Sequence changes in a minibinder against protease synthase and sporulation protein PAI 2

The target is protease synthase and sporulation protein PAI 2.

Target sequence: MRQNPSFAMSDVGEIRRLIEQNPWVTIVSSTENGLVASHYAVLLDADRDDLTIVGHVGKPDDLVHGLGERELLVVVQGPHGYISPGWYGDVQSVPTWNFVSAHLSGVPELLTPEENLQVLERLVARFEGGLPQPRLMWEPPNDPEYVRRLERGTVGFRLTPTKVVAKRKLSQNKPDETVETVITELEAGESPYADPRLPAEMRRDLETRKAAR

Starting minibinder, 63 residues: VNRIRFLQNLSQYFDNLMELEEKDFDEVLALIGEDVGDPATRERILEVLRKHFSPEIIEEIAS

Here is the predicted structure of the unmutated complex.
Amino acid sequence: MRQNPSFAMSDVGEIRRLIEQNPWVTIVSSTENGLVASHYAVLLDADRDDLTIVGHVGKPDDLVHGLGERELLVVVQGPHGYISPGWYGDVQSVPTWNFVSAHLSGVPELLTPEENLQVLERLVARFEGGLPQPRLMWEPPNDPEYVRRLERGTVGFRLTPTKVVAKRKLSQNKPDETVETVITELEAGESPYADPRLPAEMRRDLETRKAAR
Amino acid sequence: VNRIRFLQNLSQYFDNLMELEEKDFDEVLALIGEDVGDPATRERILEVLRKHFSPEIIEEIAS
Repeated sequence: MRQNPSFAMSDVGEIRRLIEQNPWVTIVSSTENGLVASHYAVLLDADRDDLTIVGHVGKPDDLVHGLGERELLVVVQGPHGYISPGWYGDVQSVPTWNFVSAHLSGVPELLTPEENLQVLERLVARFEGGLPQPRLMWEPPNDPEYVRRLERGTVGFRLTPTKVVAKRKLSQNKPDETVETVITELEAGESPYADPRLPAEMRRDLETRKAAR
Repeated sequence: VNRIRFLQNLSQYFDNLMELEEKDFDEVLALIGEDVGDPATRERILEVLRKHFSPEIIEEIAS
């Protein structure tokens, strides 16, 4: 039986994983002066198990984007890379890019200062927790007035998306042996055109699909 | 210069805004919340910033 696996990604748990692993997002708005884009970190909302995210922007970028008034597009870019036809062996093929991405759209709500402080604290803890000497937001040398000043210079937001488009292209339309070969080529690390996380993402997807067969 | 362009120029200096004296920081935030499309409001913001930023940065923000 021939299979044409979809590149569409609709599993909420998989999209949540993508967001958690790729927190540095692009936000895009359409304004009277054209499109604008900025880059910020986001988190999944701590109190929800859906695709609701929280984040913040530095002032006055909230006004540039019309935050809270305009539809916001949030682009989550996961692992990606160029896939050479030369890795497919002696078959006719075209080059492609493998990738994982999600687009979350909706009109965010603005957070209160207290909610924004909680988001800022979670962001600091999230990224400091991966470092050998974490420096937490409320710890010295930061005094409480400095932390409150940081909050005043930002606007927090919560986005419950009204539209989600997520996609995974990981060679799932190729035979398992071909996918293994691509993974091995990427693991060799000689390609200048791939996120170093791409082969692990492809291997995870391959093993998941094999287990489900 | 229009409202969006002024705000975009200003947003590039967010870290420097965080270093202002508290009175001036709060004043800039309050003025940003007013009608920045009004050139008078933009000039009031720039006047506060001139106490802290080089003339080159001020010209960039105003452009």

All structures and outcomes here are computed rather than measured, so read every binding effect as a prediction.

The first mutant carries p.Phe14His, in the binder's first helix, and it seems from the modeling to bind far more strongly than the starting design. The start has no reliable placement on the target, so there are no old contacts to compare. His14 rests against target Gly58 and hydrogen bonds to the backbone of Lys59. Exposed backbone offers polar groups, which plausibly suit histidine better than a nonpolar phenyl ring. This mutant becomes the reference, the best design so far, on which new changes are made.

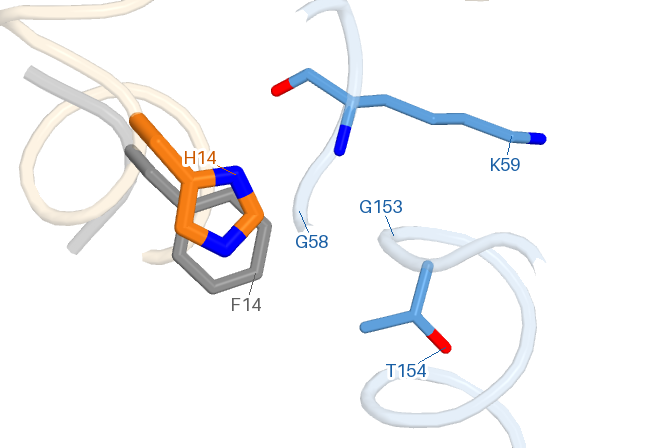
The p.Phe14His change, with the old side chain in gray, the new one in orange, and target Gly58, Lys59, Gly153 and Thr154 in blue. Dashes in these pictures mark polar contacts in a single prediction; the discussion ignores those that don't recur across predictions.

The change p.Val36Met, in a binder loop, is predicted to be about neutral for binding relative to the reference. Neither valine nor methionine keeps up a contact with the target here. A salt bridge appears elsewhere, between binder Arg3 and target Glu32, without evident benefit. Val36 stays.

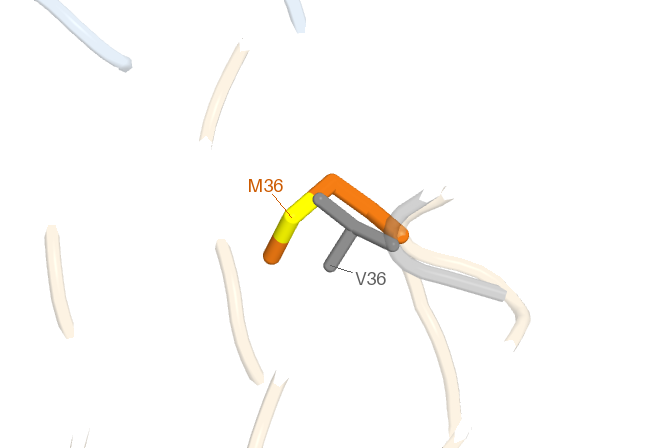
The p.Val36Met change, with no target residue near enough to draw.

For p.Phe25Val, in the second helix, the predicted effect on binding is strongly unfavorable. Phe25 lies against target Arg149 and Arg152, whereas valine makes no lasting contact. Binder Met18 also stops packing against Arg149, and Leu20 loses its backbone hydrogen bond to it, although His14 gains contact with target Gly153 and Glu22 with Arg149. A broad ring suits the flat ends and long stems of arginines, and valine is probably too short to substitute. Phe25 stays.

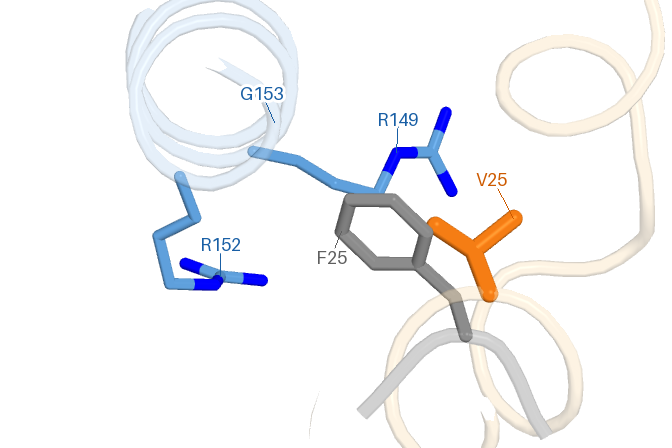
The p.Phe25Val change beside target Arg149, Arg152 and Gly153.

Checked together in silico, p.Glu21Pro and p.Ile32Leu look like a binder upgrade. Position 21, in the loop before the second helix, only grazes target Arg149 with either residue. Within that helix, Ile32 touches target Pro60, while Leu32 reaches both Pro60 and Leu63. Binder Arg3 gains the salt bridge to target Glu32, and binder Leu29 leaves target Lys59. Leucine may fit the nonpolar patch better and proline may stiffen the loop, but their contributions cannot be separated. Both changes join His14 in the new reference.

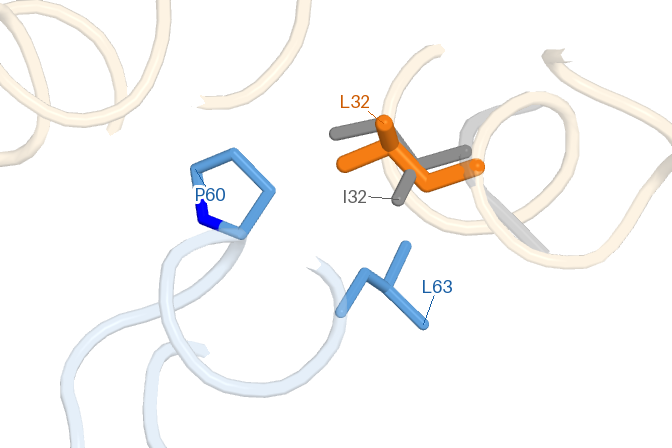
The p.Ile32Leu change beside target Pro60 and Leu63.

Against the target, the first-helix mutant p.Gln8Ile is predicted to perform on par with the reference. Gln8 contacts target Val64, and isoleucine adds target Val36. Binder Ile4 also picks up target Thr31 and Val64, but the hydrogen bond from binder Asn2 to target Asn33 disappears. The gains and the loss may cancel, and the change is not kept.

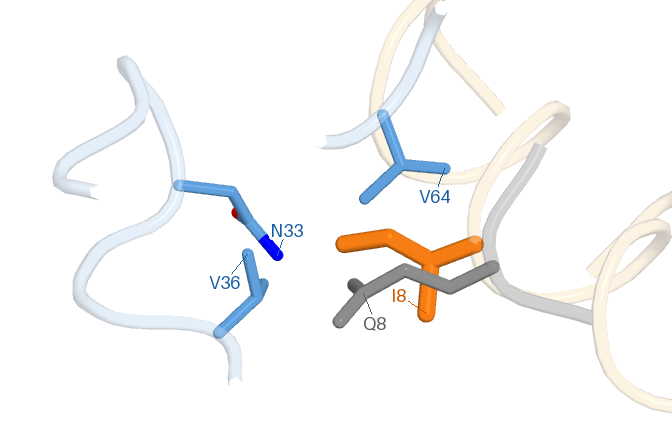
The p.Gln8Ile change near target Asn33, Val36 and Val64.

In terms of predicted binding, p.Gln8Met with p.Phe25Leu is a step backward from the reference. Met8 adds target Val36 to the Val64 contact, much as isoleucine does, and binder Leu29 regains target Lys59. Leu25 holds on to target Arg149 but loses Arg152. Given the valine result, losing the ring is the likelier cause, though this pair does not isolate it. Neither change is kept.

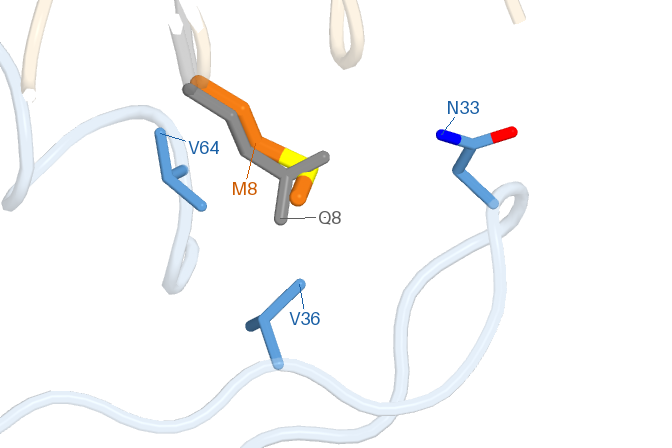
The p.Gln8Met change near target Asn33, Val36 and Val64.

It seems from the prediction that the p.Phe25Asp mutant binds far less strongly than the reference. Aspartate forms salt bridges with target Arg149 and Arg152 and still packs against the former, while phenylalanine packs against both. Matching the charges is apparently a poor trade for the ring's broad surface, perhaps because a carboxylate is costly to pull out of water. Phe25 remains.

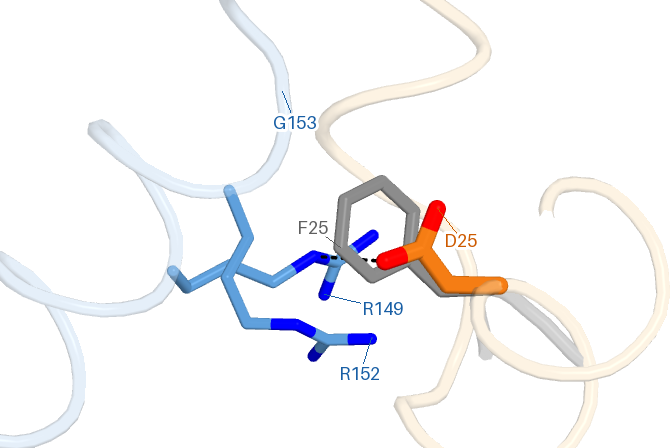
The p.Phe25Asp change with target Arg149, Arg152 and Gly153.

The change p.His14Arg is likely neutral for modeled binding relative to the reference. Arginine keeps the contact with target Gly58 but lacks the hydrogen bond to the Lys59 backbone, and binder Ser11 loses its contact with target Asp61. That hydrogen bond therefore looks dispensable. What histidine and arginine share, and phenylalanine lacks, is polarity, which may be what matters here. His14 stays.

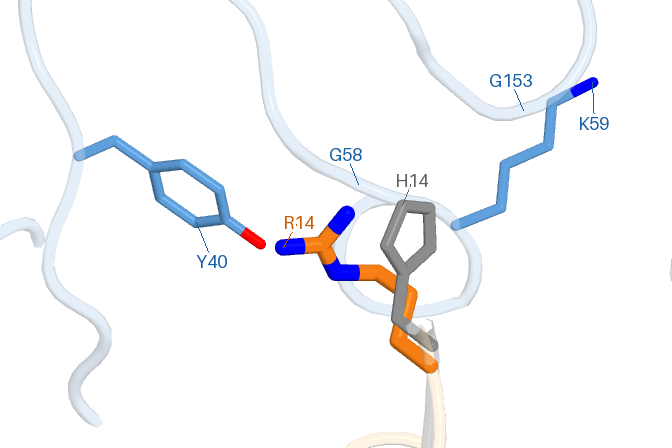
The p.His14Arg change among target Tyr40, Gly58, Lys59 and Gly153.

For p.Met18Arg with p.Phe25Tyr, the computed effect on binding is unfavorable. Met18, late in the first helix, nestles against target Arg149, Leu150 and Gly153. Arginine retains only the backbone hydrogen bond to Arg149 and brings positive charge to an already positive patch. Tyr25 keeps target Arg149 but loses Arg152, while binder Leu29 regains target Lys59. Either loss of packing could be responsible, and both changes are dropped.

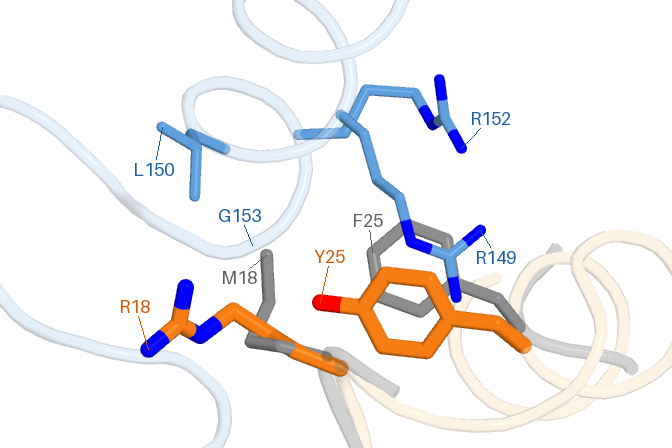
The p.Met18Arg and p.Phe25Tyr changes beside target Arg149, Leu150, Arg152 and Gly153.

Checked in silico, p.Leu20Ile looks like a wash. This loop residue hydrogen bonds to target Arg149 through its backbone both before and after the change, which would explain why a similar side chain makes little difference. Leu20 stays.

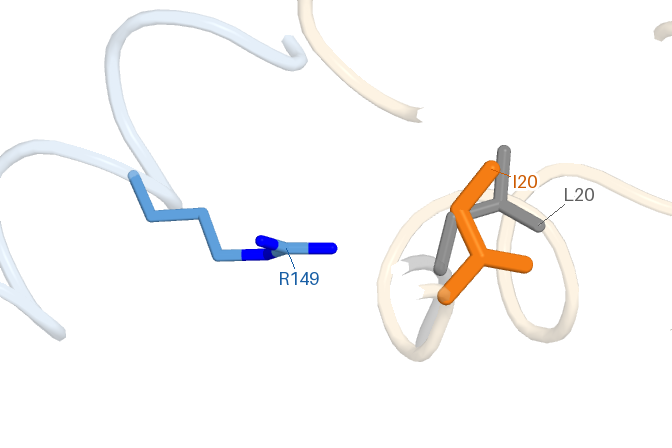
The p.Leu20Ile change next to target Arg149.

Against the target, the second-helix mutant p.Leu29Tyr is expected to do about as well as the reference. Leu29 leans on target Arg152, whereas tyrosine lies against Lys59, Asp62 and Leu63 and hydrogen bonds to Asp62. Binder Ile4, His14 and Glu22 gain contacts, but Leu7 loses target Pro60 and Phe25 loses both arginines. The larger residue appears to redistribute the interface, with new contacts perhaps making up for those of Phe25. The reference is unchanged.

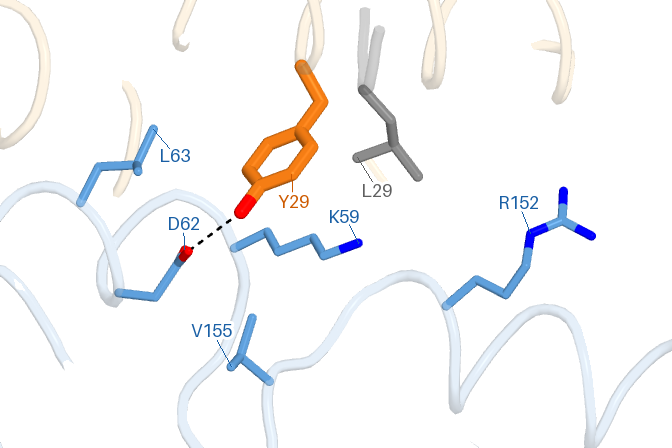
The p.Leu29Tyr change among target Lys59, Asp62, Leu63, Arg152 and Val155.

In terms of computed binding, p.Ile4Arg, early in the first helix, is a large step backward from the reference. Ile4 sits against Glu32 and Asn33 in a target loop. Arginine touches only Asn33 and forms no salt bridge with Glu32, despite the opposite charges. Binder Asn2 and Arg3 also lose their hydrogen bond and salt bridge to this loop, suggesting that the long, charged side chain unsettles this end of the binder. Ile4 stays.

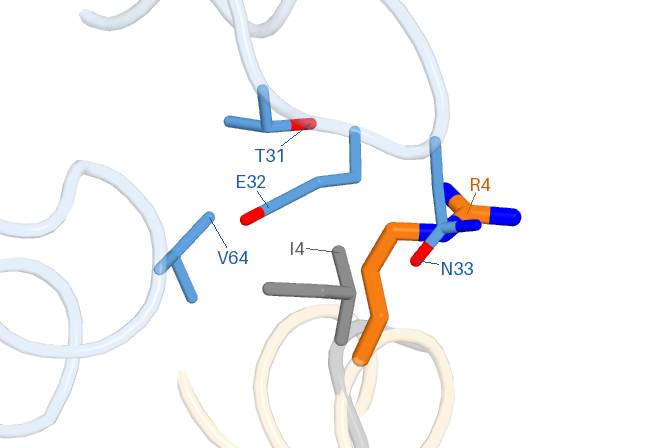
The p.Ile4Arg change near target Thr31, Glu32, Asn33 and Val64.

It seems that the p.Ile4Tyr mutant, as modeled, binds less strongly than the reference. Tyrosine preserves the packing against target Glu32 and Asn33 and adds a hydrogen bond to Glu32, but binder Asn2 loses its bond to Asn33. That loss is tolerated in p.Gln8Ile, so it may not be the whole explanation, and the bulky ring may simply fit less well. The change is not kept.

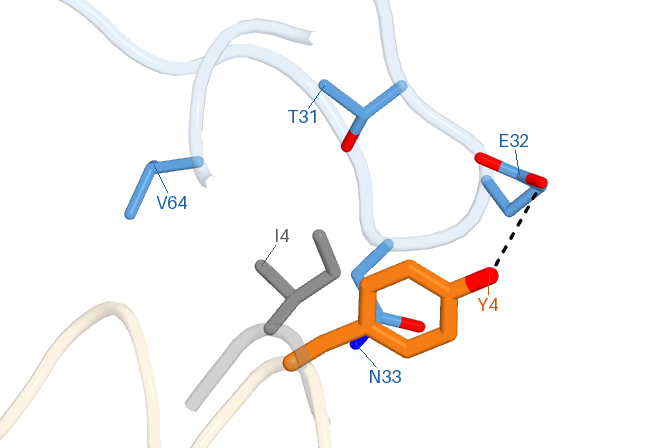
The p.Ile4Tyr change near target Thr31, Glu32, Asn33 and Val64.

The first-helix pair p.Leu7Tyr and p.Met18Thr is predicted to be highly detrimental to binding relative to the reference. Leu7 covers target Pro60 and Leu63, while tyrosine shifts to Leu63 and Val64. Thr18 keeps the backbone hydrogen bond to target Arg149 but none of methionine's packing. Binder Leu32 also loses target Leu63, while Leu29 regains target Lys59. Two packing sites are disturbed at once, so neither change can take the blame alone, and neither is kept.

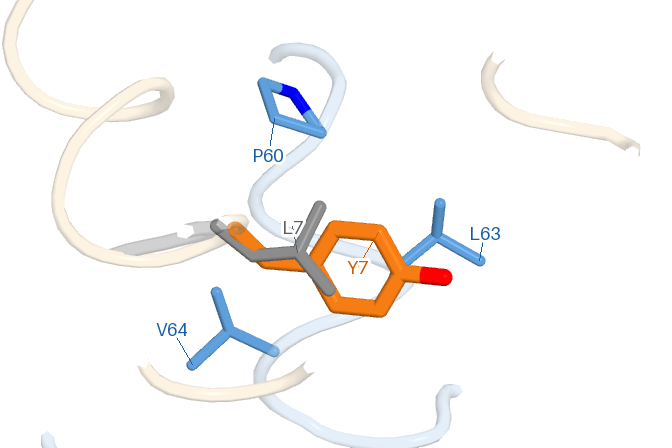
The p.Leu7Tyr change beside target Pro60, Leu63 and Val64.

For p.Ile4Val with p.Glu22Val, the predicted effect on binding is unfavorable. Val4 touches the same target residues as isoleucine. Glu22, in the second helix, forms salt bridges with target Arg149 and Arg152, which valine only brushes. Binder Leu29 again picks up target Lys59. Losing the bridges may outweigh relief from the like charge of nearby target Glu145, although the smaller residue at position 4 could also contribute. The reference stands.

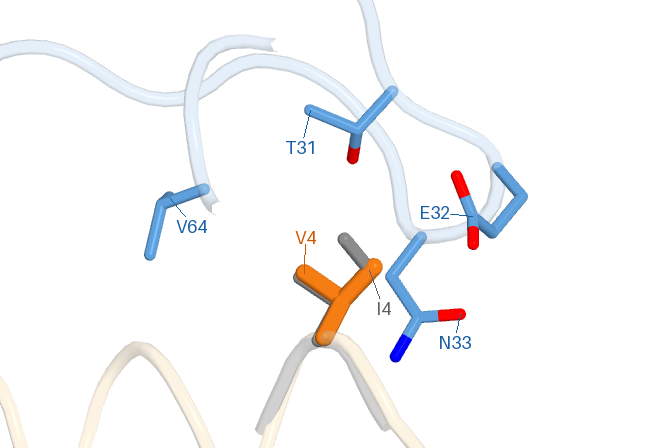
The p.Ile4Val change near target Thr31, Glu32, Asn33 and Val64.

Checked in silico, p.Ser11Asn with p.Pro21Glu looks like a binder downgrade. In the first helix, Asn11 keeps serine's contacts with target Pro60 and Asp61 and adds hydrogen bonds to the backbone and side chain of Asp61. Glu21, the starting residue, only skims target Arg149, as proline does, but binder Met18 stops packing against that arginine. The contacts at the changed positions do not explain the decline. A looser loop without proline is one untested possibility. Neither change is kept.

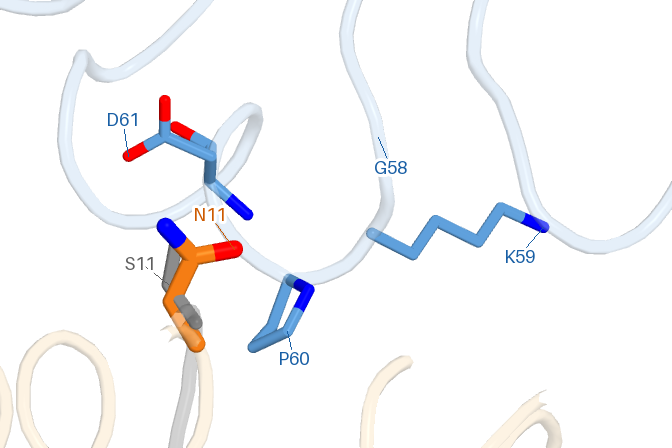
The p.Ser11Asn change beside target Gly58, Lys59, Pro60 and Asp61.

The best design overall carries p.Phe14His, p.Glu21Pro and p.Ile32Leu. It is predicted to bind far better than the start, with a confidently modeled interface.

Final sequence: VNRIRFLQNLSQYHDNLMELPEKDFDEVLALLGEDVGDPATRERILEVLRKHFSPEIIEEIAS

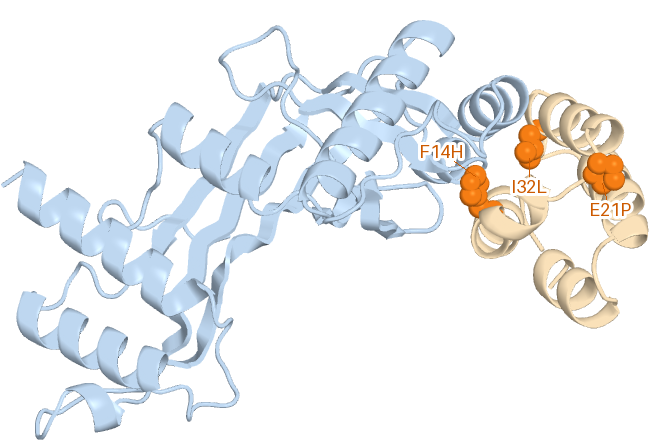
The final complex, with the target in pale blue, the binder in pale orange, and side chains that differ from the start as orange spheres.

Along target Gly58 to Val64, the predictions favor a polar residue at binder position 14, histidine or arginine rather than phenylalanine. The best design covers target Pro60 with Leu7, Leu10, Ser11 and Leu32, and Leu7 and Leu32 also reach target Leu63. Leu32 is favored together with Pro21, though neither is tested alone. Against target Glu32 and Asn33, the preference is for isoleucine at position 4, with Asn2 and Arg3 supplying polar contacts.

Around target Arg149 and Arg152, the predictions favor phenylalanine at binder position 25 and, on the weaker evidence of paired changes, a long nonpolar Met18 and an acidic Glu22. Binder Asp26 adds a salt bridge to Arg152. Positions 8, 20, 29 and 36 tolerate the single changes tried, without gain. Avoid valine or aspartate at 25 and arginine or tyrosine at 4, and do not assume that an added hydrogen bond or salt bridge improves predicted binding, especially when it costs packing.